Client: The site I want to bind on an Acinetobacter DUF1569 domain-containing protein is mostly oily helix surface, with a few charged side chains at its edges. How does a minibinder cover that and still suit the polar rim?

Target: MQDMTSIQNLAQFKQFLMAQQGKTAQTLHWTLAQICEHCAQTILCSMQGYPTLKPLWFRHSIGALILKIFLFRGKMSHNLQAPLVGAKPIEINAQSAIDVLLQSIAQFQSYQGMLQPHFIFGQMSHADYDRYFTLHLKDHFSEVQFCN

Starting binder: MSPREAFKVAVARRLAGEAARVLSQGPSQMDEFLDAAADFVDGDDDDDDDDDELFYRLVEKVREWIRRWRRRRRR

A model of the two together, with the target as the first chain:
Amino acid sequence: MQDMTSIQNLAQFKQFLMAQQGKTAQTLHWTLAQICEHCAQTILCSMQGYPTLKPLWFRHSIGALILKIFLFRGKMSHNLQAPLVGAKPIEINAQSAIDVLLQSIAQFQSYQGMLQPHFIFGQMSHADYDRYFTLHLKDHFSEVQFCN
Amino acid sequence: MSPREAFKVAVARRLAGEAARVLSQGPSQMDEFLDAAADFVDGDDDDDDDDDELFYRLVEKVREWIRRWRRRRRR
């Protein structure tokens, strides 16, 4: 059982991932590669745009409220992680998948351009995306056990 | 933005404000709200569903949730 409680931003999550290099991974449902690819695509879409957005009336109201709940509680509900429409996982090996995820985090951290609206939550600042992505990663990686 | 979409935004924002006041009462309200919202978030709404139907369905669902919690508090 790994403890991610102290991780509060993407920089810290990146350090956690780097510490897992060379370890084997056991997962409950999705493979590590699938988890990494999904999370990386979620991060990339904040810069490139999400392929399908929930309606504006939803994103400006209930969606925004859901985000506020997650940020206030400091954890996400797993059942609210709908698949990205049109975003498909890339089939790659597990080690390459960790590297792709690390690269997407680094790309987001250095990104200075205009961020795209989240497909559920609407427009988010770089700081809010960082906080949200940290919670999203922690939720997905709660199903992952790294072993020596 | 069309007047129809602006109307939906205004109604949904007012409803979210009412929901937020209920949510401030405790963590069980937050859990139930998130569970109720999950069906809408996870639903497939890109094919046959009319945006109006989805809108009114969610509005009714949230209004009923608000009424249930208001009744519980008065007991």

Consultant: The binder starts with its first and third helices around the target's Trp57, and its second along the target's Ile66, Ile69 and Phe70. Every structure and outcome here is computed from a model of the interface, not measured. Each variant edits the binder and is compared with the parent, the best design so far.

Client: Does valine in place of Leu58, with glutamine in place of Arg75, sacrifice binding strength?

Consultant: No, predicted strength improves, so this becomes the parent. Val58 keeps target Trp57 and Ile62 but leaves target Phe58, while binder Leu54 gains target Pro55 and Trp57. The shorter branch may let the third helix settle, though the edit at 75, away from the target, could contribute.

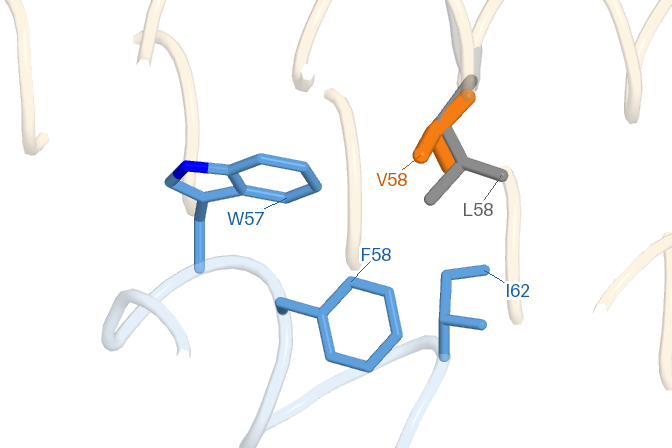
Valine in place of Leu58 near target Trp57, Phe58 and Ile62, with the old side chain gray, the new one orange and target residues blue. Dashes in these pictures mark polar contacts in a single prediction; the text counts only contacts that most of the models share.

Client: Is leucine in place of Ala12, with alanine in place of Val41, likely to gain or lose affinity?

Consultant: Likely to lose a great deal. Leu12 adds target Ile62, but Ala41 gives up valine's packing against target Leu80 and Ile120, making only a backbone hydrogen bond to target Lys54. Uncovering that oily patch may be the cost.

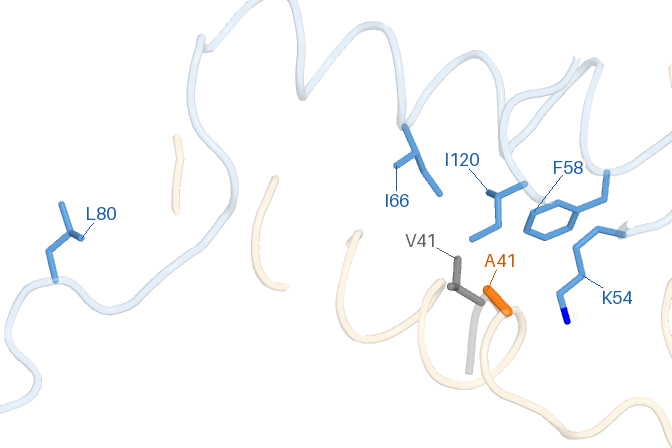
Alanine in place of Val41, with target Lys54, Leu80 and Ile120.

Client: What verdict would you give proline in place of Ala16, with threonine in place of Asp51?

Consultant: Very unfavourable; the model finds no reliable binding arrangement. Proline could disrupt the first helix where it meets target Ser61, and threonine may not reproduce aspartate's hydrogen bond to target Trp57.

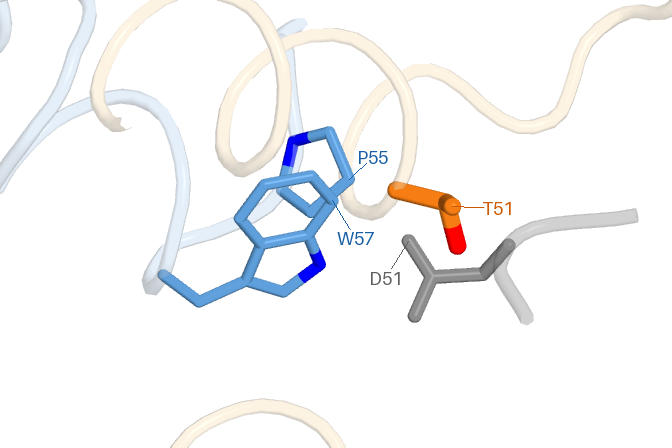
Threonine in place of Asp51, overlaid on the parent's pose beside target Pro55 and Trp57.

Client: Does leucine in place of Ala12, with phenylalanine in place of Leu23, sacrifice strength?

Consultant: Yes, predicted strength falls sharply, and the binder's placement becomes uncertain. Leu23 fits against target Leu65 and Ile69, where a rigid ring might crowd, but no dependable contacts remain to confirm that.

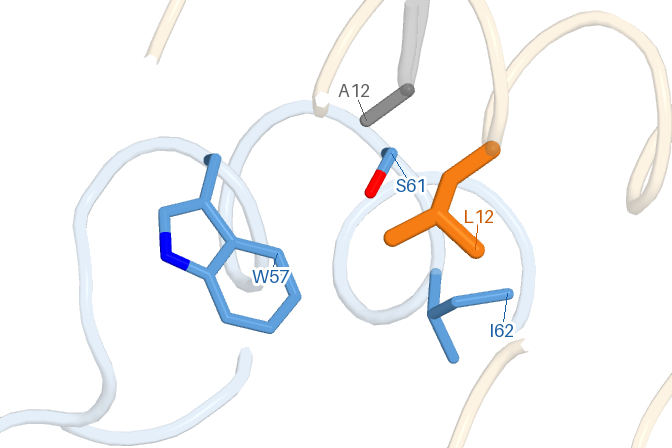
Leucine in place of Ala12, with target Trp57, Ser61 and Ile62.

Client: How would you assess leucine in place of Gly43, with methionine in place of Leu54?

Consultant: Affinity probably holds, and the parent stays. Met54 covers target Pro55 and Trp57 as leucine does, while loop position 43 makes no lasting contact either way.

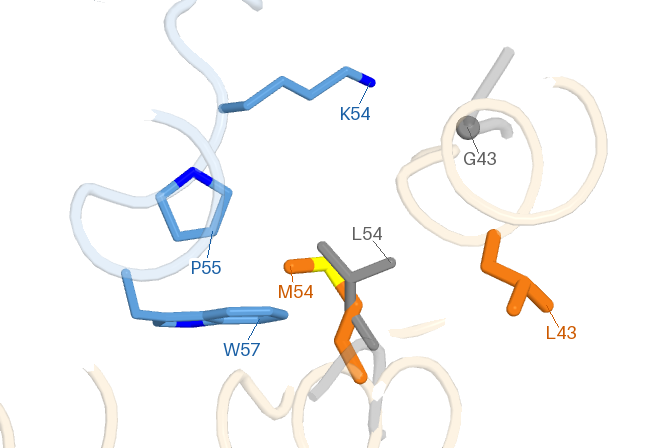
Methionine in place of Leu54 and leucine in place of Gly43, near target Lys54, Pro55 and Trp57.

Client: What is your verdict on tryptophan in place of both Ala20 and Val41, with valine in place of both Phe33 and Asp35?

Consultant: Unfavourable; predicted binding goes down. Trp20 spreads over target Leu65, Lys68, Ile69 and Phe72, and Trp41 trades target Leu80 for Ile66. But Val33 and binder Leu23 both lose target Leu65, and Val35 only grazes the surface. The new bulk may displace well-fitted packing.

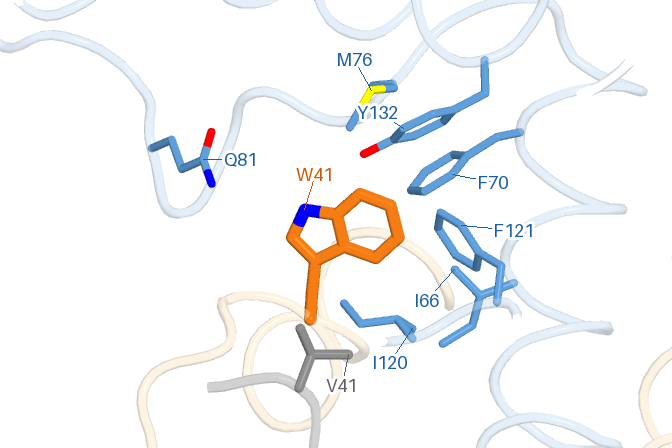
Tryptophan in place of Val41, with target Ile66, Phe70 and Ile120.

Client: Is strength sacrificed by phenylalanine in place of Ala16, tyrosine in place of Phe33, proline in place of Leu34 and leucine in place of Ala37?

Consultant: Yes, heavily, with no credible complex predicted. Leu34 normally meets target Ile66, Ile69, Phe70 and Leu80. Proline would remove that reach and could bend the helix, though the other edits may share the blame.

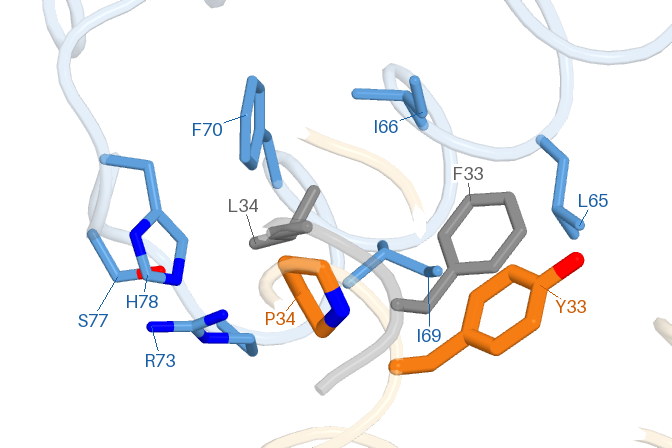
Proline in place of Leu34 and tyrosine in place of Phe33, near target Leu65, Ile66, Ile69 and Phe70.

Client: Would you expect gain or loss from threonine in place of Ala12, leucine in place of Ala16, and serine in place of both Leu34 and Asp35?

Consultant: I expect a large loss. Thr12 keeps target Trp57 and Leu16 adds target Ile62 and Leu65, but Ser34 merely brushes the patch leucine fills. A small hydroxyl group is probably poor cover for hydrocarbon. Binder Arg13 also loses its hydrogen bond to target His60.

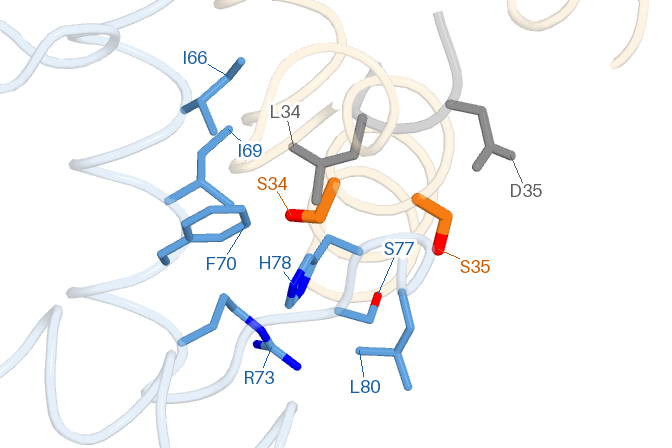
Serine in place of Leu34 and Asp35, near target Ile66, Ile69, Phe70 and Leu80.

Client: Your verdict on methionine in place of Leu34, with alanine in place of Val58?

Consultant: Strongly unfavourable in the prediction. Met34 retains leucine's partners, while Ala58 keeps target Trp57 but loses Ile62. Alanine may leave a cavity, or flexible methionine may fit less snugly.

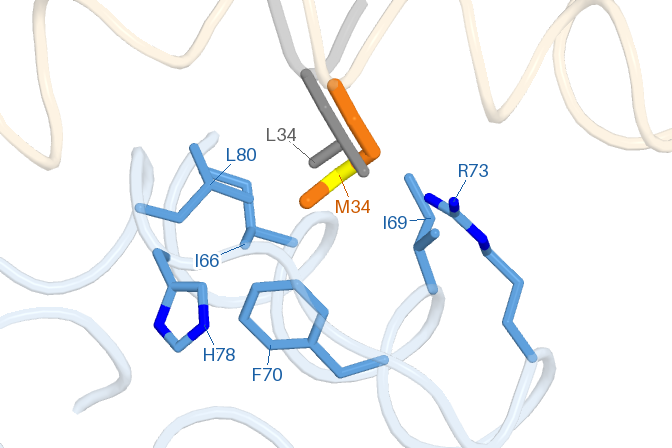
Methionine in place of Leu34, with target Ile66, Ile69, Phe70 and Leu80.

Client: Do we sacrifice strength with leucine in place of Ala12, methionine in place of Ala37, phenylalanine in place of Asp42 and glutamine in place of Gly43?

Consultant: No, predicted strength improves, and all four edits enter the parent. Leu12 and Met37 both reach target Ile62. Phe42 lies against target Asn79, Leu80 and Gln81, where aspartate hardly makes contact, and Gln43 skims target Lys54. Burying more nonpolar surface plausibly helps. Leu12's earlier setbacks evidently depend on the edits accompanying it.

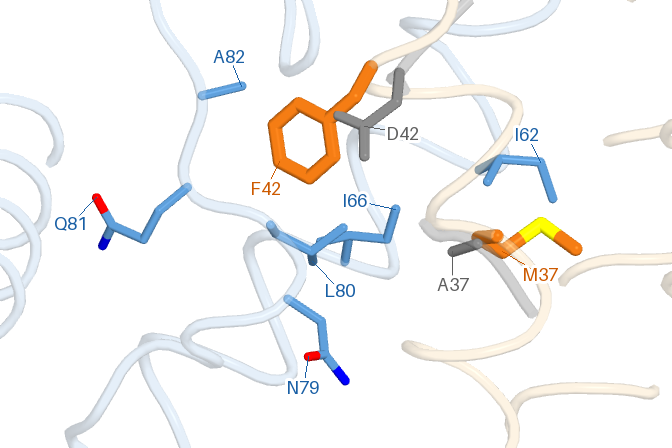
Phenylalanine in place of Asp42 and methionine in place of Ala37, near target Ile62, Ile66, Asn79, Leu80 and Gln81.

Client: How do you assess tyrosine in place of Glu5, with glutamate in place of Asp44?

Consultant: Likely to lose affinity. Tyr5 rests on target Leu56 and Trp57, which glutamate only grazes, and Glu44 stays clear of the target. These contacts do not explain the decline.

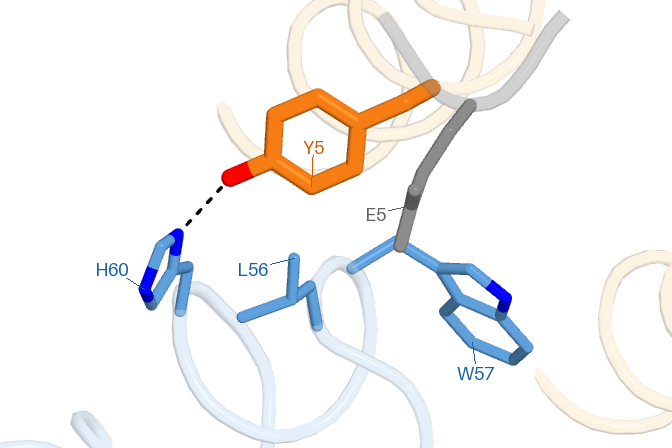
Tyrosine in place of Glu5, with target Leu56, Trp57 and His60.

Client: What verdict goes to tryptophan in place of Phe40, with methionine in place of Phe42?

Consultant: Very unfavourable; the model cannot place the binder with confidence. Tryptophan may be too broad where Phe40 meets target Phe58, and methionine lacks the flat face Phe42 offers target Leu80.

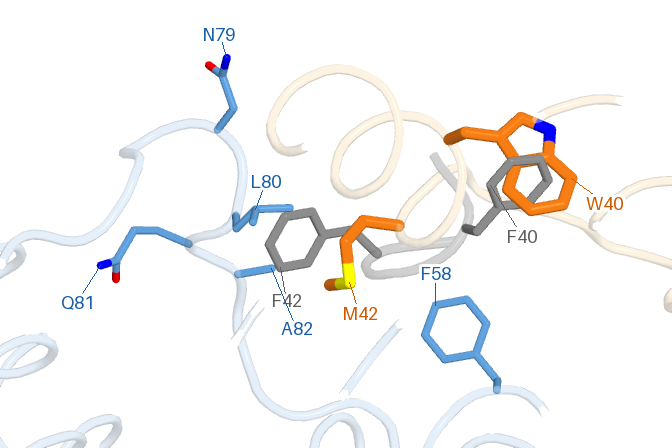
Methionine in place of Phe42 and tryptophan in place of Phe40, overlaid on the parent's pose near target Phe58 and Leu80.

Client: Does histidine in place of Arg13, with glutamine in place of Leu34, cost binding strength?

Consultant: Yes, the predicted cost is large. His13 loses a marginal contact with target Ser61. Gln34 hydrogen-bonds to target Arg73 but abandons Ile66 and Ile69, suggesting that a polar bond at the rim cannot repay lost packing.

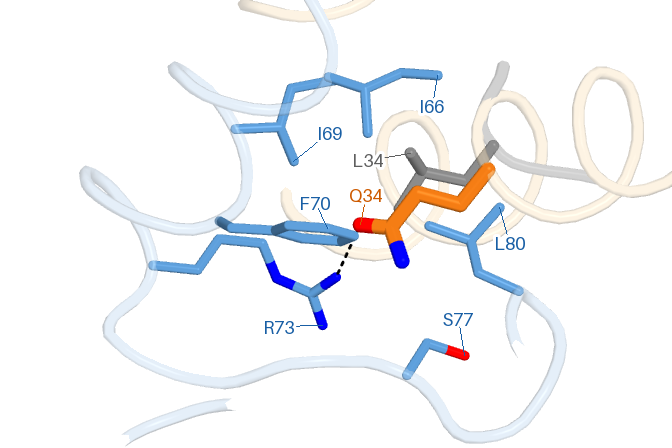
Glutamine in place of Leu34, with target Ile66, Ile69, Phe70 and Arg73.

Client: Should affinity rise or fall with valine in place of Asp44 and leucine in place of Val58?

Consultant: It is predicted to fall steeply. Val44 just brushes target Pro83 and Val85. Leu58 keeps target Phe58 and Ile62 but loses Trp57, and binder Val41 loses target Leu80. Valine again looks the better size at 58, although the loop also loses a charge.

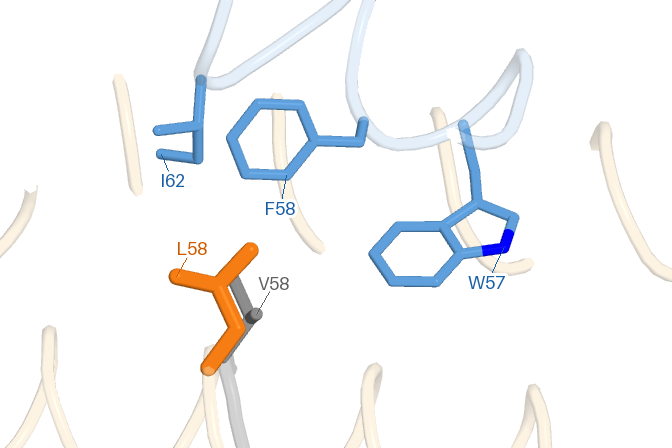
Leucine in place of Val58, with target Trp57, Phe58 and Ile62.

Client: And the verdict on glutamate in place of Met37, with leucine in place of Phe42?

Consultant: Strongly unfavourable, with no trustworthy pose predicted. Glutamate would bring a charge against target Ile62 and Ile66, which cannot replace the water it sheds, and leucine may cover target Leu80 less well than a ring.

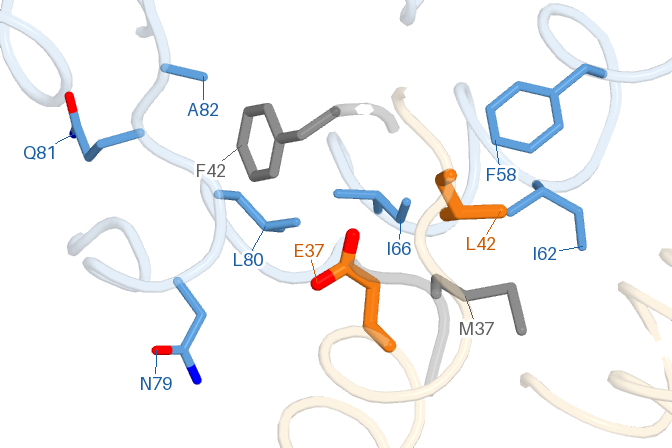
Leucine in place of Phe42 and glutamate in place of Met37, overlaid on the parent's pose near target Ile62, Ile66 and Leu80.

Client: Does proline in place of Asp39, with alanine in place of Val41, sacrifice strength?

Consultant: No, predicted strength improves, making this the parent. Ala41 moves from target Leu80 and Ile120 to Phe58, while binder Phe42 gains target Phe70 and Ile120. The earlier Ala41 variant has no ring at 42 to take over that patch, which may explain the reversal. Pro39 makes no lasting contact but could reshape the helix end.

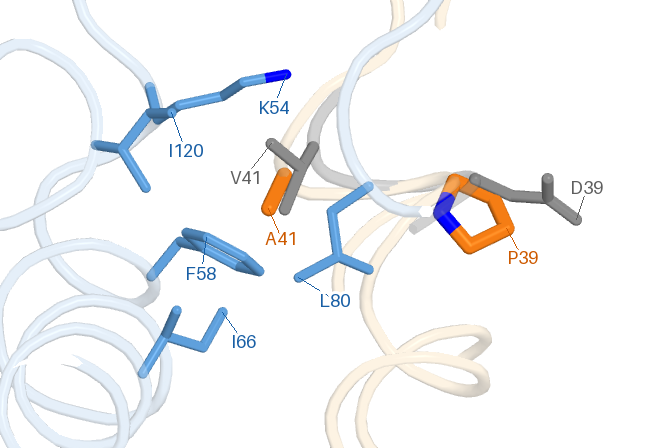
Alanine in place of Val41 and proline in place of Asp39, near target Phe58, Leu80 and Ile120.

Client: How would you assess glutamate in place of Ala38, with arginine in place of Lys61?

Consultant: Predicted affinity holds, so the parent stays. Position 38 gives up only a faint contact with target Leu80, and position 61 keeps its charge without engaging the target.

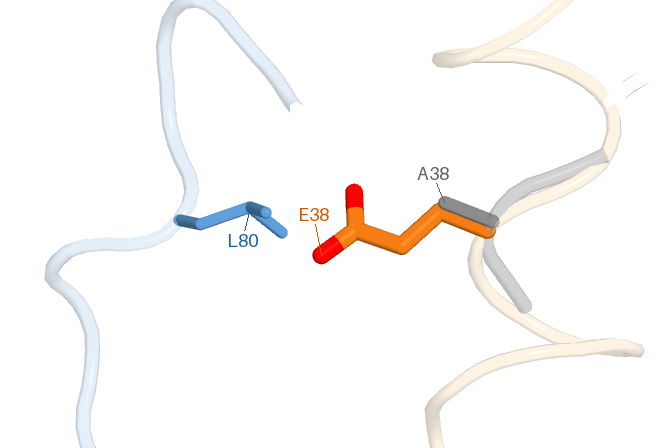
Glutamate in place of Ala38, with target Leu80.

Client: What verdict would you give threonine in place of Leu12, leucine in place of Phe33, and methionine in place of both Asp35 and Phe40?

Consultant: Very unfavourable; predicted binding drops sharply. Thr12 hydrogen-bonds to target Ser61 and the Trp57 backbone but loses Ile62. Leu33 also loses Ile62 and only skims target Leu65 and Ile69, while Met40 leaves target Phe58. Met35 gains target Leu80, apparently too little to offset the thinner central packing.

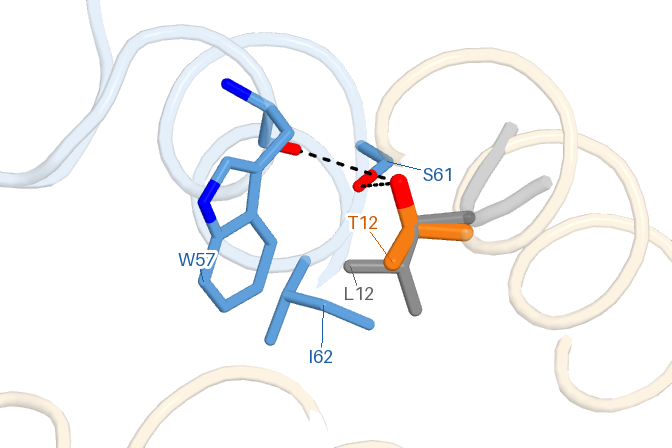
Threonine in place of Leu12, with target Trp57, Ser61 and Ile62.

Client: Is strength sacrificed by tyrosine in place of Phe7, with glutamate in place of Ala38?

Consultant: No, predicted strength is preserved, and the parent stays. Neither ring at 7 engages the target, and Glu38 only grazes target Asn79 and Leu80.

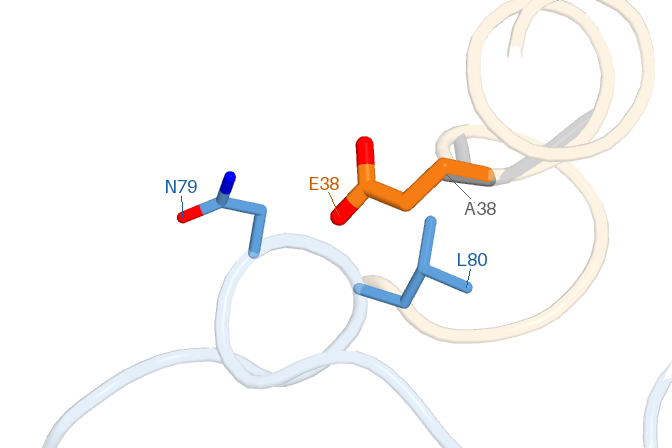
Glutamate in place of Ala38, with target Asn79 and Leu80.

Client: Which design comes out best overall?

Consultant: The one carrying Leu12, Met37, Pro39, Ala41, Phe42, Gln43, Val58 and Gln75. It is predicted to bind far better than the start, with a confidently modelled interface.

Final binder: MSPREAFKVAVLRRLAGEAARVLSQGPSQMDEFLDAMAPFAFQDDDDDDDDDELFYRVVEKVREWIRRWRRRRRQ

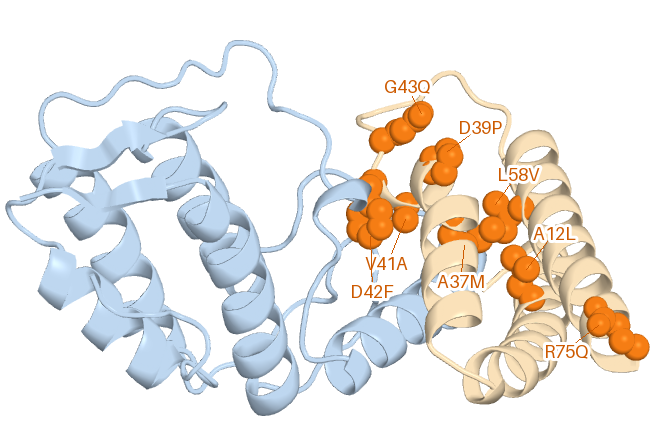
The final complex, with the target pale blue, the binder pale orange and side chains that differ from the start as orange spheres.

Client: So what does this target want from a binder?

Consultant: The predictions favour continuous, closely fitted nonpolar cover. Target Trp57 is enclosed by binder Leu12, Leu54, Phe55 and a medium-sized Val58, with a hydrogen bond from Asp51. Binder Leu23, Met30, Phe33, Leu34 and Met37 cover the target's ridge from Ile62 to Phe70. Binder Phe40 meets target Phe58, and an aromatic Phe42 beside a small Ala41 covers target Phe70, Leu80 and Ile120. Charge suits the rim, where binder Asp31 pairs with target Arg73, and binder positions 7, 38 and 61 tolerate the edits tried.

The predictions disfavour variants that put polar groups at binder positions 34 or 37, replace the rings at 33, 40 or 42, or put proline within the contacting stretches of helix. Extra bulk is no guarantee of improvement either. Because these edits come in groups, each preference is an inference, and a side chain's value can depend on its neighbours.